The binder covers a surface formed by several neighbouring strands, parts of two helices and a loop near the end of the target chain. The target is the protein component of bacterial ribonuclease P, and the binder is a helical minibinder of 89 residues.

Target sequence: MSQRNTFPKKLRLHNTRAIREVFEHGVYQSLGPIGVKYKMAEAKSSRFSISVKKKVGNAPCRNQIKRFIREAVRQERMYLNHAFDICFFVTNPPKYKLESAKVRHQVRRLFNDLNLEPIK

Starting binder: SKKRSEALELFFKLAEFLGKNNAKTYRKLVQKTLRMFIRGKKGVLERARKARENFEKHYAGKISKETAEKILALFEELEKAIEEYEKSQ

Modelled complex:
């Protein structure tokens, strides 16, 4: 089980070619101030990346946003029943304070929309 | 539903195949149509059909016949899956 400052290696999307494929060929969607791009993966399981630009805030602020996204993924990835490569990114300061519960809800909705078979 | 899942798989498969065969304009059309489908918008089937017709008329002759036939078949499978899903709603 991952803690706030770690993202399990098996869930990490860090291969440069794979990240480029997501940005060039993936589908874009917004989750409020969080942008997301995603595509079906050739890998065995879903992989995730998070990028928060420096202009979004100072390091504690950016790390908090990353923690919210990582925790949301940890809690909601069970609803993905096919492998996806998913890139989360925040490029501009949010207009309102992000809350962990809202980030989790938006991630859950996305993952349920990507579910190729009903979970229930 | 199972019908929704079938359509989603075909959307992603077709978009990837179009991208790998350098048909970027059509990949973007398919991805926009996919976003409409995910969000439950109306007109998804009509947009998919228009994209296929445009591809067949304006692009299919610029690539190998084998590749064009595969793309057209994927479009047709997708259109059937969307139609079956919409009928079940």
């Amino acid at each position: 089980m991952s803690q706030r400052n770690t993202f399990p290696k098996k869930l990490r999307l860090h291969n440069t070619r794979a990240i480029r494929e997501v940005f060039e060929h993936g589908v874009y969607q917004s989750l409020g101030p969080i942008g997301v791009k995603y595509k079906m993966a050739e890998a065995k399981s879903s992989r995730f990346s998070i990028s928060v630009k420096k202009k979004v805030g100072n390091a504690p602020c950016r790390n908090q946003i990353k923690r919210f996204i990582r925790e949301a993924v940890r809690q909601e990835r069970m609803y993905l029943n096919h492998a996806f490569d998913i890139c989360f990114f925040v490029t501009n300061p949010p207009k309102y304070k992000l809350e962990s519960a809202k980030v989790r809800h938006q991630v859950r909705r996305l993952f349920n929309d990507l579910n190729l078979e009903p979970i229930k | 539903s199972k019908k929704r899942s079938e359509a989603l798989e075909l959307f992603f498969k077709l978009a990837e195949f179009l991208g790998k065969n350098n048909a970027k304009t059509y990949r973007k059309l398919v991805q926009k149509t996919l976003r409409m489908f995910i969000r439950g918008k109306k007109g998804v089937l009509e947009r998919a059909r228009k994209a296929r017709e445009n591809f067949e008329k304006h692009y299919a002759g610029k690539i190998s016949k084998e590749t064009a036939e595969k793309i057209l078949a994927l479009f047709e499978e997708l259109e059937k899956a969307i139609e079956e899903y919409e009928k079940s709603q």

All structures and effects on binding described here are computed predictions, not laboratory measurements. Mutations are always in the binder, and each variant is compared with the parent, the best design up to that point.

## Variant 1

How does Ser1→Gln + Leu8→Gln + Phe12→Ile + Ile38→Tyr compare with the parent in predicted affinity?

Result: It falls short. In the parent's first helix, Leu8 rests on target Leu116, and Phe12 on target Tyr38, Met40 and Phe84. Ile38, in the second helix, meets target Asp113, while Ser1 hardly engages. The variant cannot be placed reliably; disturbed hydrophobic packing is a plausible cause.

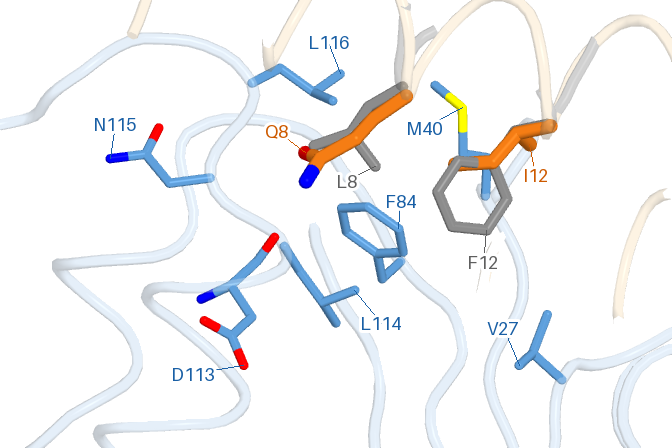
Phe12→Ile and Leu8→Gln overlaid on the parent's pose, with old side chains gray, new ones orange and target residues, including Met40, Phe84 and Leu116, blue. Each close-up shows one of several predicted models, with close polar atoms joined by dashes; the text counts only contacts that most of the models share.

## Variant 2

Should we expect Phe12→Ile alone to leave binding intact, or change it?

Result: The prediction is a change for the worse, and no dependable bound arrangement emerges. Isoleucine is hydrophobic but shorter and branched near the backbone, so it may fit poorly against target Tyr38, Met40 and Phe84.

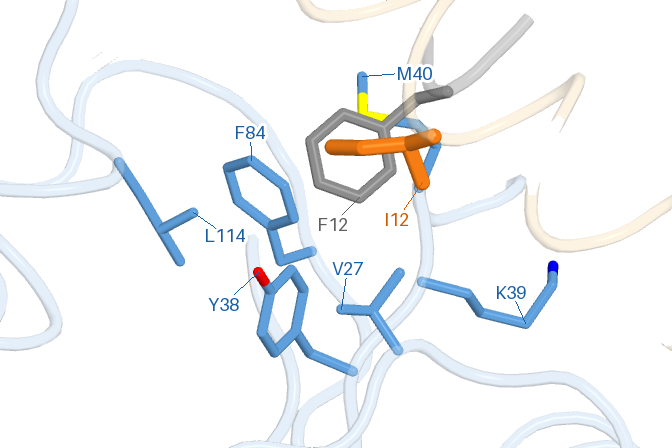
Phe12→Ile beside target Tyr38, Met40 and Phe84.

## Variant 3

What verdict would you give Arg27→Tyr?

Result: Unfavourable; predicted binding goes down. Arg27, in the binder's second helix, hydrogen-bonds to the backbone of target Glu24. A stiff aromatic side chain may be unable to reproduce that bond, though the variant's placement is too uncertain to tell.

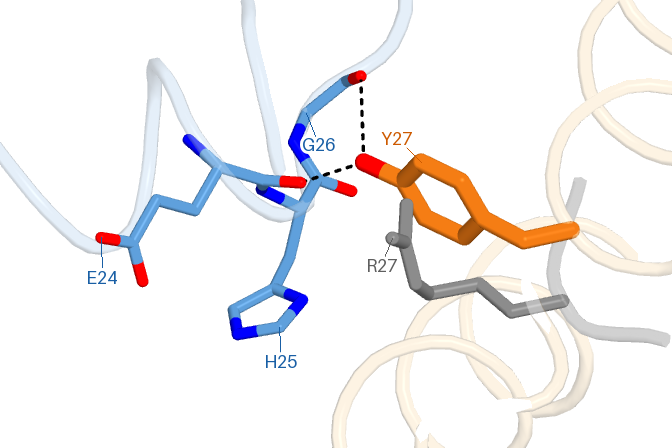
Arg27→Tyr beside target Glu24, His25 and Gly26.

## Variant 4

If you tried Ser5→Ala + Glu9→Asn + Arg35→Trp + Arg39→Tyr, what would you anticipate?

Result: A decline in modelled binding, with no trustworthy complex. Binder Ser5 hydrogen-bonds to the target backbone at Leu116 and Glu117, and Arg35 does so at Tyr28, while Glu9 and Arg39 only graze the surface. Removing the hydroxyl and introducing bulky tryptophan could cost those bonds.

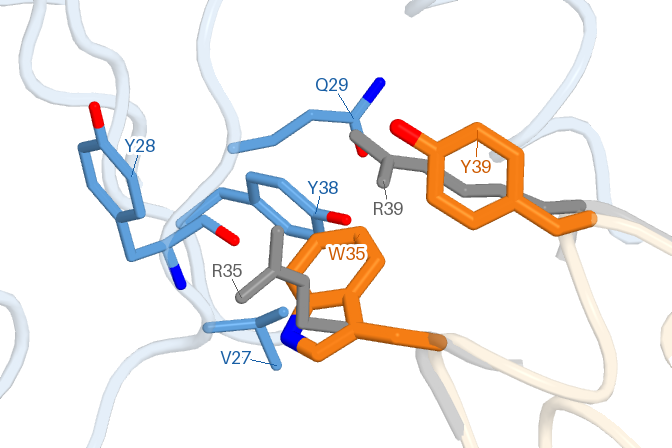
Arg35→Trp and Arg39→Tyr overlaid on the parent's pose near target Val27, Tyr28 and Gln29.

## Variant 5

How does the predicted affinity of Glu9→Tyr compare with the parent's?

Result: It outperforms the parent and is carried forward. Glu9, in the first helix, only brushes target His82 and Leu116, whereas tyrosine lies against target Met40. Aromatic rings pair well with methionine, so the gain probably comes from extending the hydrophobic interface.

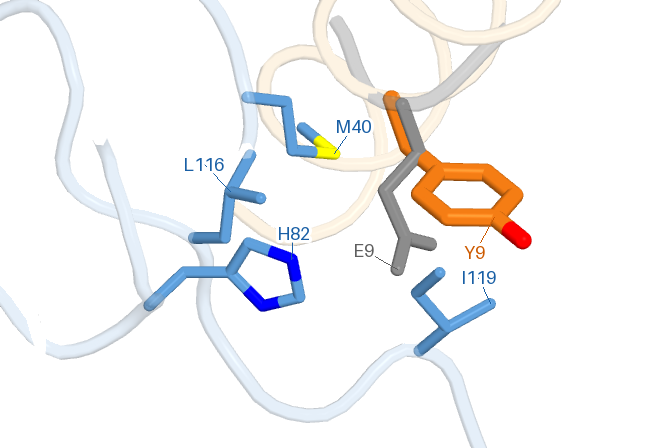
Glu9→Tyr beside target Met40, His82 and Leu116.

## Variant 6

Should Lys2→Arg leave binding intact, or change it?

Result: Predicted binding stays about the same, and the parent is retained. Both residues bond to target Glu117 through their own backbone, which needs no particular side chain. Arginine adds a hydrogen bond to the backbone of target Ile119, and binder Leu8 reaches target Leu114, without evident benefit.

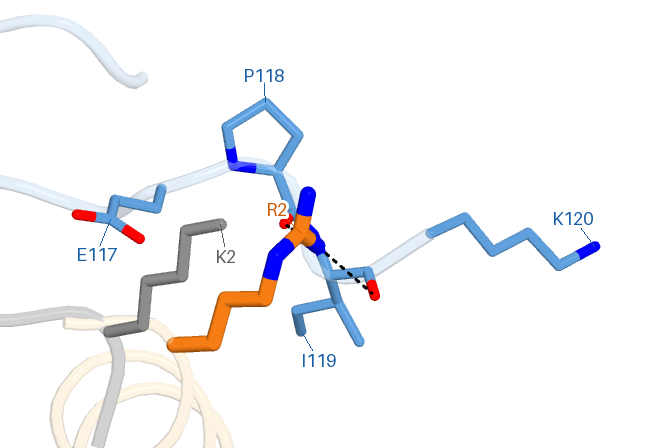
Lys2→Arg beside target Glu117, Pro118 and Ile119.

## Variant 7

What is your verdict on Phe12→Leu + Arg27→Gln?

Result: Very favourable; predicted binding rises sharply, and this becomes the parent. Leu12 keeps target Met40 and Phe84 but gives up Tyr38. Gln27 hydrogen-bonds to target His25, replacing arginine's packing there and its bond to the Glu24 backbone. Binder Leu8 gains target Leu114, and binder Leu34 takes over from Arg35 against target Val27.

Leucine branches farther from the backbone than isoleucine and suits helices better, which may explain their different fortunes. Neither mutation is tested alone, however, so the credit belongs to the pair.

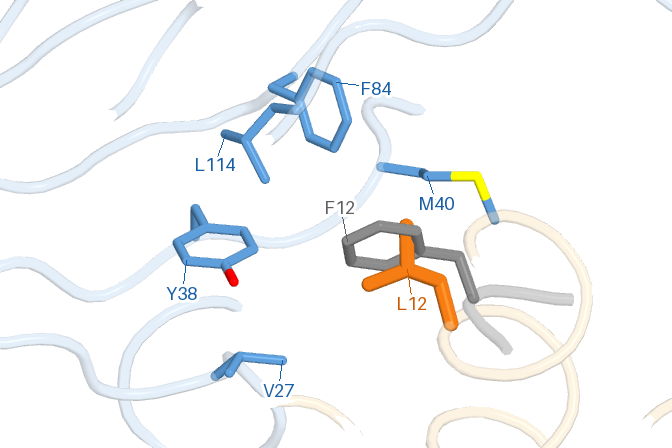
Phe12→Leu beside target Tyr38, Met40 and Phe84.

## Variant 8

What outcome would you anticipate from Ile38→Phe?

Result: An improvement in computed binding, so Phe38 is kept. Both side chains lie against target Asp113, but the broader ring may cover that spot better.

Elsewhere, binder Ser1 gains a hydrogen bond to target Glu117, Arg4 gains one to the backbone of target Asn115, and Glu16 settles against target Lys39. Binder Gln27 loses its bond to the target's His25 side chain, and Gln31 its bonds to the target backbone at His25 and Gly26.

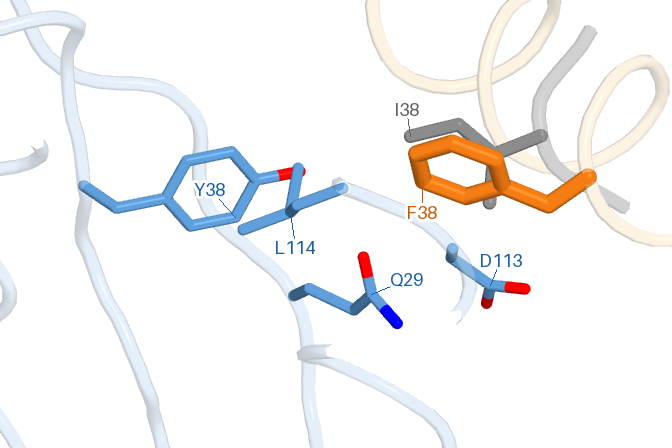
Ile38→Phe beside target Gln29, Tyr38 and Asp113.

## Variant 9

Where does Arg4→Leu + Leu12→Trp + Gly19→Ile + Lys20→Arg stand against the parent?

Result: Far below it in predicted affinity, with no credible docking. All four sit in the first helix. Leucine cannot make Arg4's hydrogen bonds to the target backbone at Asp113 and Asn115, and tryptophan may crowd target Met40 and Phe84. The other two mutations, next to target His25, could also contribute.

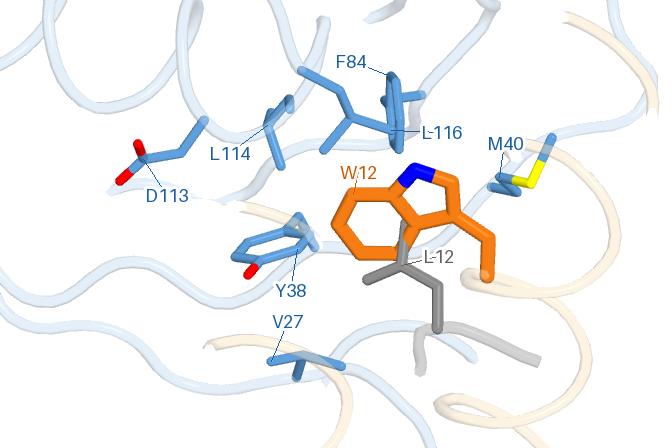
Leu12→Trp beside target Tyr38, Met40 and Phe84.

## Variant 10

Would you expect Leu8→Val to preserve binding or alter it?

Result: Modelled binding is essentially preserved, and the parent keeps Leu8. Leucine touches target Leu114 and Leu116, while the shorter valine reaches only Leu116. The Leu114 contact therefore seems dispensable.

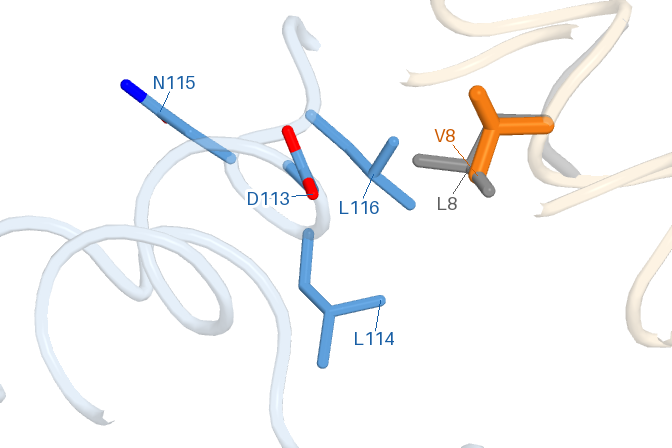
Leu8→Val beside target Leu114 and Leu116.

## Variant 11

How would you judge Lys2→Asp + Arg4→His + Glu16→Gln + Gly19→Ser?

Result: Very unfavourable; predicted binding drops steeply. Binder positions 2 and 4 lose their hydrogen bonds to target Glu117, Asp113 and Asn115, and neutral Gln16 forfeits a salt bridge with target Lys39. Asp2 may also be repelled by the acidic Glu117. Ser19 gains hydrogen bonds to target His25 and the Glu24 backbone, apparently too little to compensate.

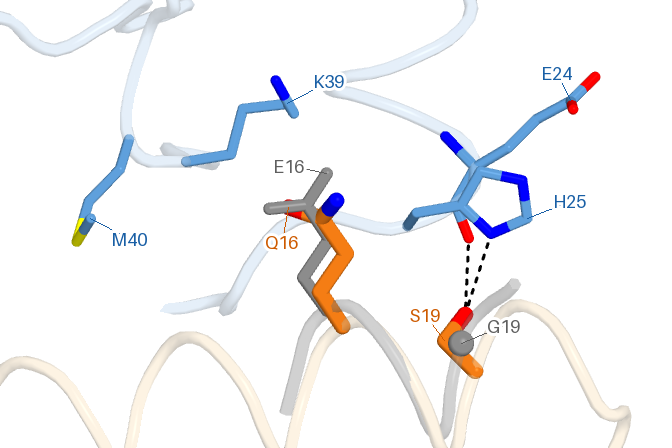
Glu16→Gln and Gly19→Ser beside target Glu24, His25 and Lys39.

## Variant 12

If you tried Ser1→Tyr + Gln31→Met, what would you expect?

Result: A large decline in computed binding. Tyr1, at the binder's tip, leans on target Glu117, but the backbones of binder residues 1 and 2 no longer bond to it. Met31, in the second helix, still touches target Val27 but lacks glutamine's hydrogen bond to the backbone of target Tyr28. Packing seems a poor substitute for polar bonds at one or both sites.

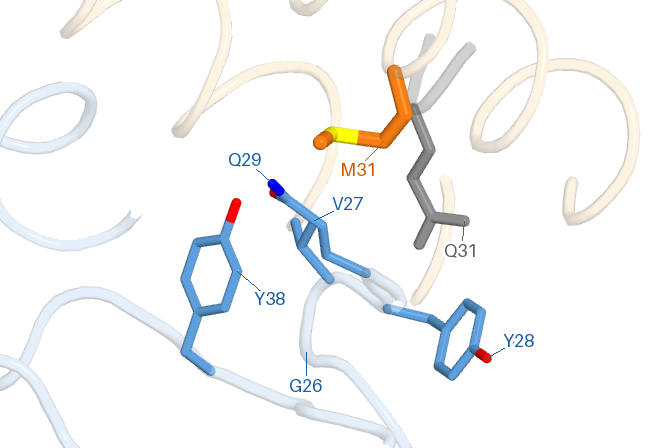
Gln31→Met beside target Val27 and Tyr28.

## Variant 13

How does Lys2→Leu + Ser5→Phe + Glu16→Ile + Gln27→Arg compare with the parent?

Result: It falls far short in predicted affinity, and its position on the target is unresolved. Phenylalanine cannot supply Ser5's bond to the backbone of target Glu117 and may crowd that loop. Isoleucine cannot form the salt bridge to target Lys39, and arginine may disturb Gln27's bond to the backbone of target His25. Any of these could matter.

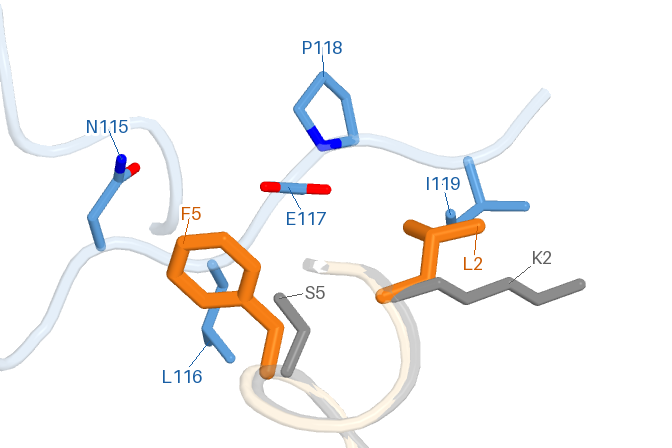
Ser5→Phe and Lys2→Leu overlaid on the parent's pose near target Leu116, Glu117 and Pro118.

## Variant 14

Should we expect Ser1→Met + Leu8→Tyr to leave binding as it is?

Result: No, the prediction is much worse, without a convincing bound structure. Ser1 bonds to target Glu117 through its backbone, which methionine could in principle also do. Suspicion thus falls on tyrosine, perhaps too large and polar for Leu8's place against target Leu114 and Leu116, though its effect is not isolated.

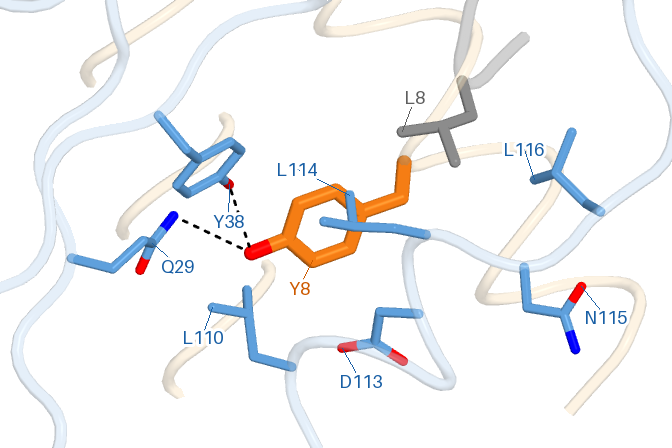
Leu8→Tyr beside target Leu114 and Leu116.

## Variant 15

What verdict fits Leu8→Gln + Tyr9→Trp + Ala15→Ile + Gly19→Thr?

Result: Strongly unfavourable; modelled binding falls a long way. Glutamine puts a polar group where Leu8 meets the target's leucines, and tryptophan enlarges the ring facing target Met40. Small Ala15 and Gly19, which skim target His25, become branched residues. With no reliable placement, these possible causes remain conjecture.

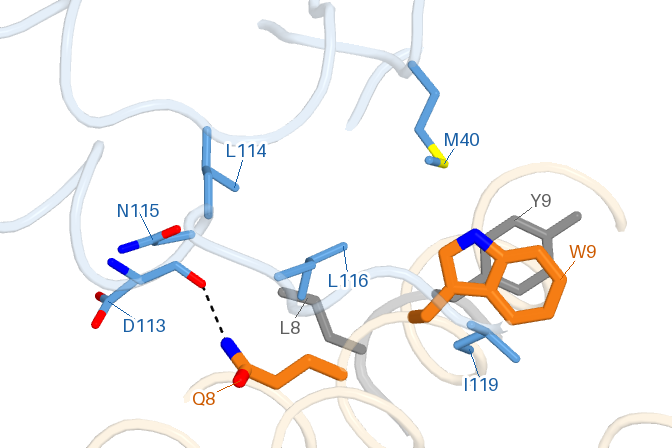
Leu8→Gln and Tyr9→Trp beside target Met40, Leu114 and Leu116.

## Variant 16

What would you anticipate from Arg4→Val + Phe38→Met?

Result: A steep decline in predicted binding, leaving the complex ill defined. Valine cannot donate Arg4's hydrogen bonds to the target backbone at Asp113 and Asn115, and flexible methionine replaces the flat ring resting on Asp113. Both mutations affect the same stretch of target, and either could be responsible.

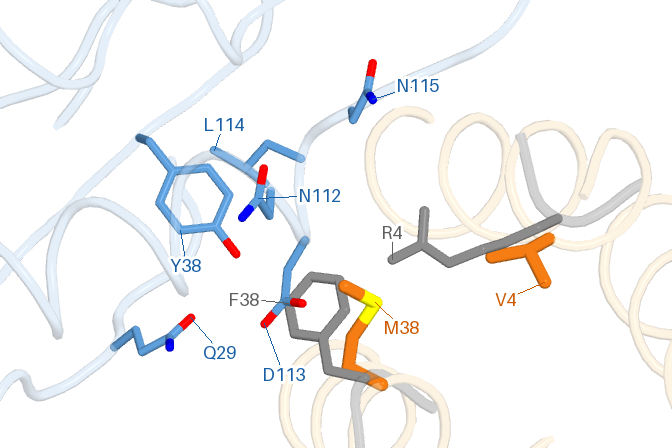
Phe38→Met and Arg4→Val beside target Asp113, Leu114 and Asn115.

## Variant 17

How does Lys2→Arg + Glu6→Leu + Gln31→Ser + Arg35→Gln compare with the parent?

Result: It surpasses the parent in predicted affinity, and all four mutations are kept. Ser31 gives up target Val27 but preserves the hydrogen bond to the backbone of target Tyr28. Gln35, replacing an arginine that now has no stable contact, bonds to that backbone too and rests on target Gln29. Arg2 retains its backbone bond to target Glu117, and position 6 makes no lasting contact either way.

Binder Leu12 also gains target Tyr38, Lys13 reaches target Met40, Gln27 bonds to the backbone of target Glu24, and Glu16 no longer lies close to the like-charged target Glu21. Better pairing with the target strand is a reasonable explanation, but no single mutation can be credited.

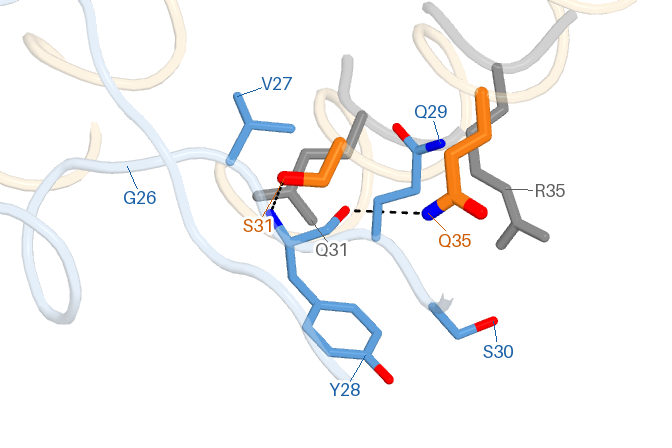
Gln31→Ser and Arg35→Gln beside target Val27, Tyr28 and Gln29.

## Variant 18

Should Phe38→Ile leave binding intact, or change it?

Result: It changes predicted binding greatly for the worse, so Phe38 stays. Isoleucine still touches target Asp113, while binder Gln35 loses its packing against target Gln29. These small differences do not explain the size of the drop, but its direction agrees with variant 8.

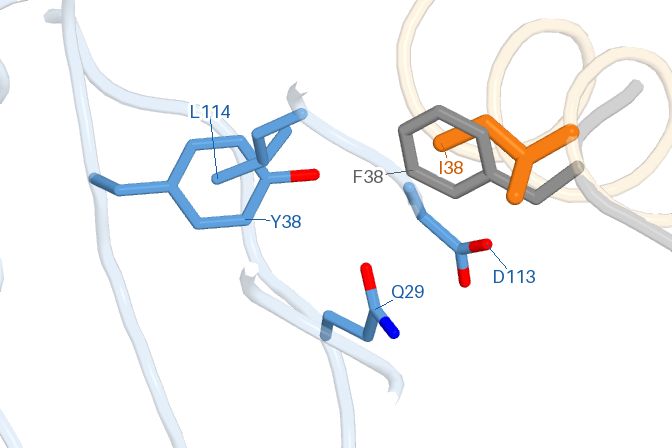
Phe38→Ile beside target Gln29, Tyr38 and Asp113.

## What this target wants

The best design is variant 17, predicted to bind far better than the start. It carries Lys2→Arg + Glu6→Leu + Glu9→Tyr + Phe12→Leu + Arg27→Gln + Gln31→Ser + Arg35→Gln + Ile38→Phe.

Final binder: SRKRSLALYLFLKLAEFLGKNNAKTYQKLVSKTLQMFFRGKKGVLERARKARENFEKHYAGKISKETAEKILALFEELEKAIEEYEKSQ

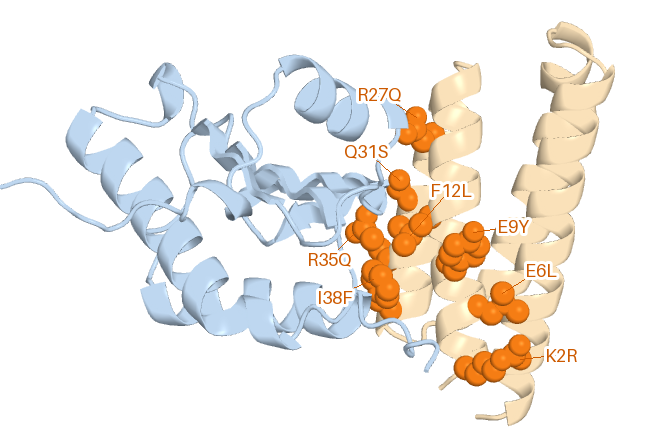
The whole final complex, with the target pale blue, the binder pale orange and side chains that differ from the start as orange spheres.

The predictions favour a hydrophobic centre on the binder's first helix: leucine or valine at position 8 against target Leu116, tyrosine at 9 against Met40, and leucine at 12 against Tyr38, Met40 and Phe84. On the second helix, they prefer phenylalanine to isoleucine at 38, against target Asp113. Single mutations directly support the gains at 9 and 38.

Around this centre, they favour polar side chains that bond to the target's backbone. Binder Arg4 and Ser5 serve the stretch from Asp113 to Glu117, Gln27 serves Glu24 to Gly26, and Ser31 and Gln35 serve Tyr28.

They disfavour isoleucine at 12 and tyrosine at 27. More tentatively, because the mutations come in groups, they argue against glutamine or tyrosine at 8, tryptophan at 12, removing the charge at 16, and giving up hydrogen-bonding side chains at 4, 5 or 31.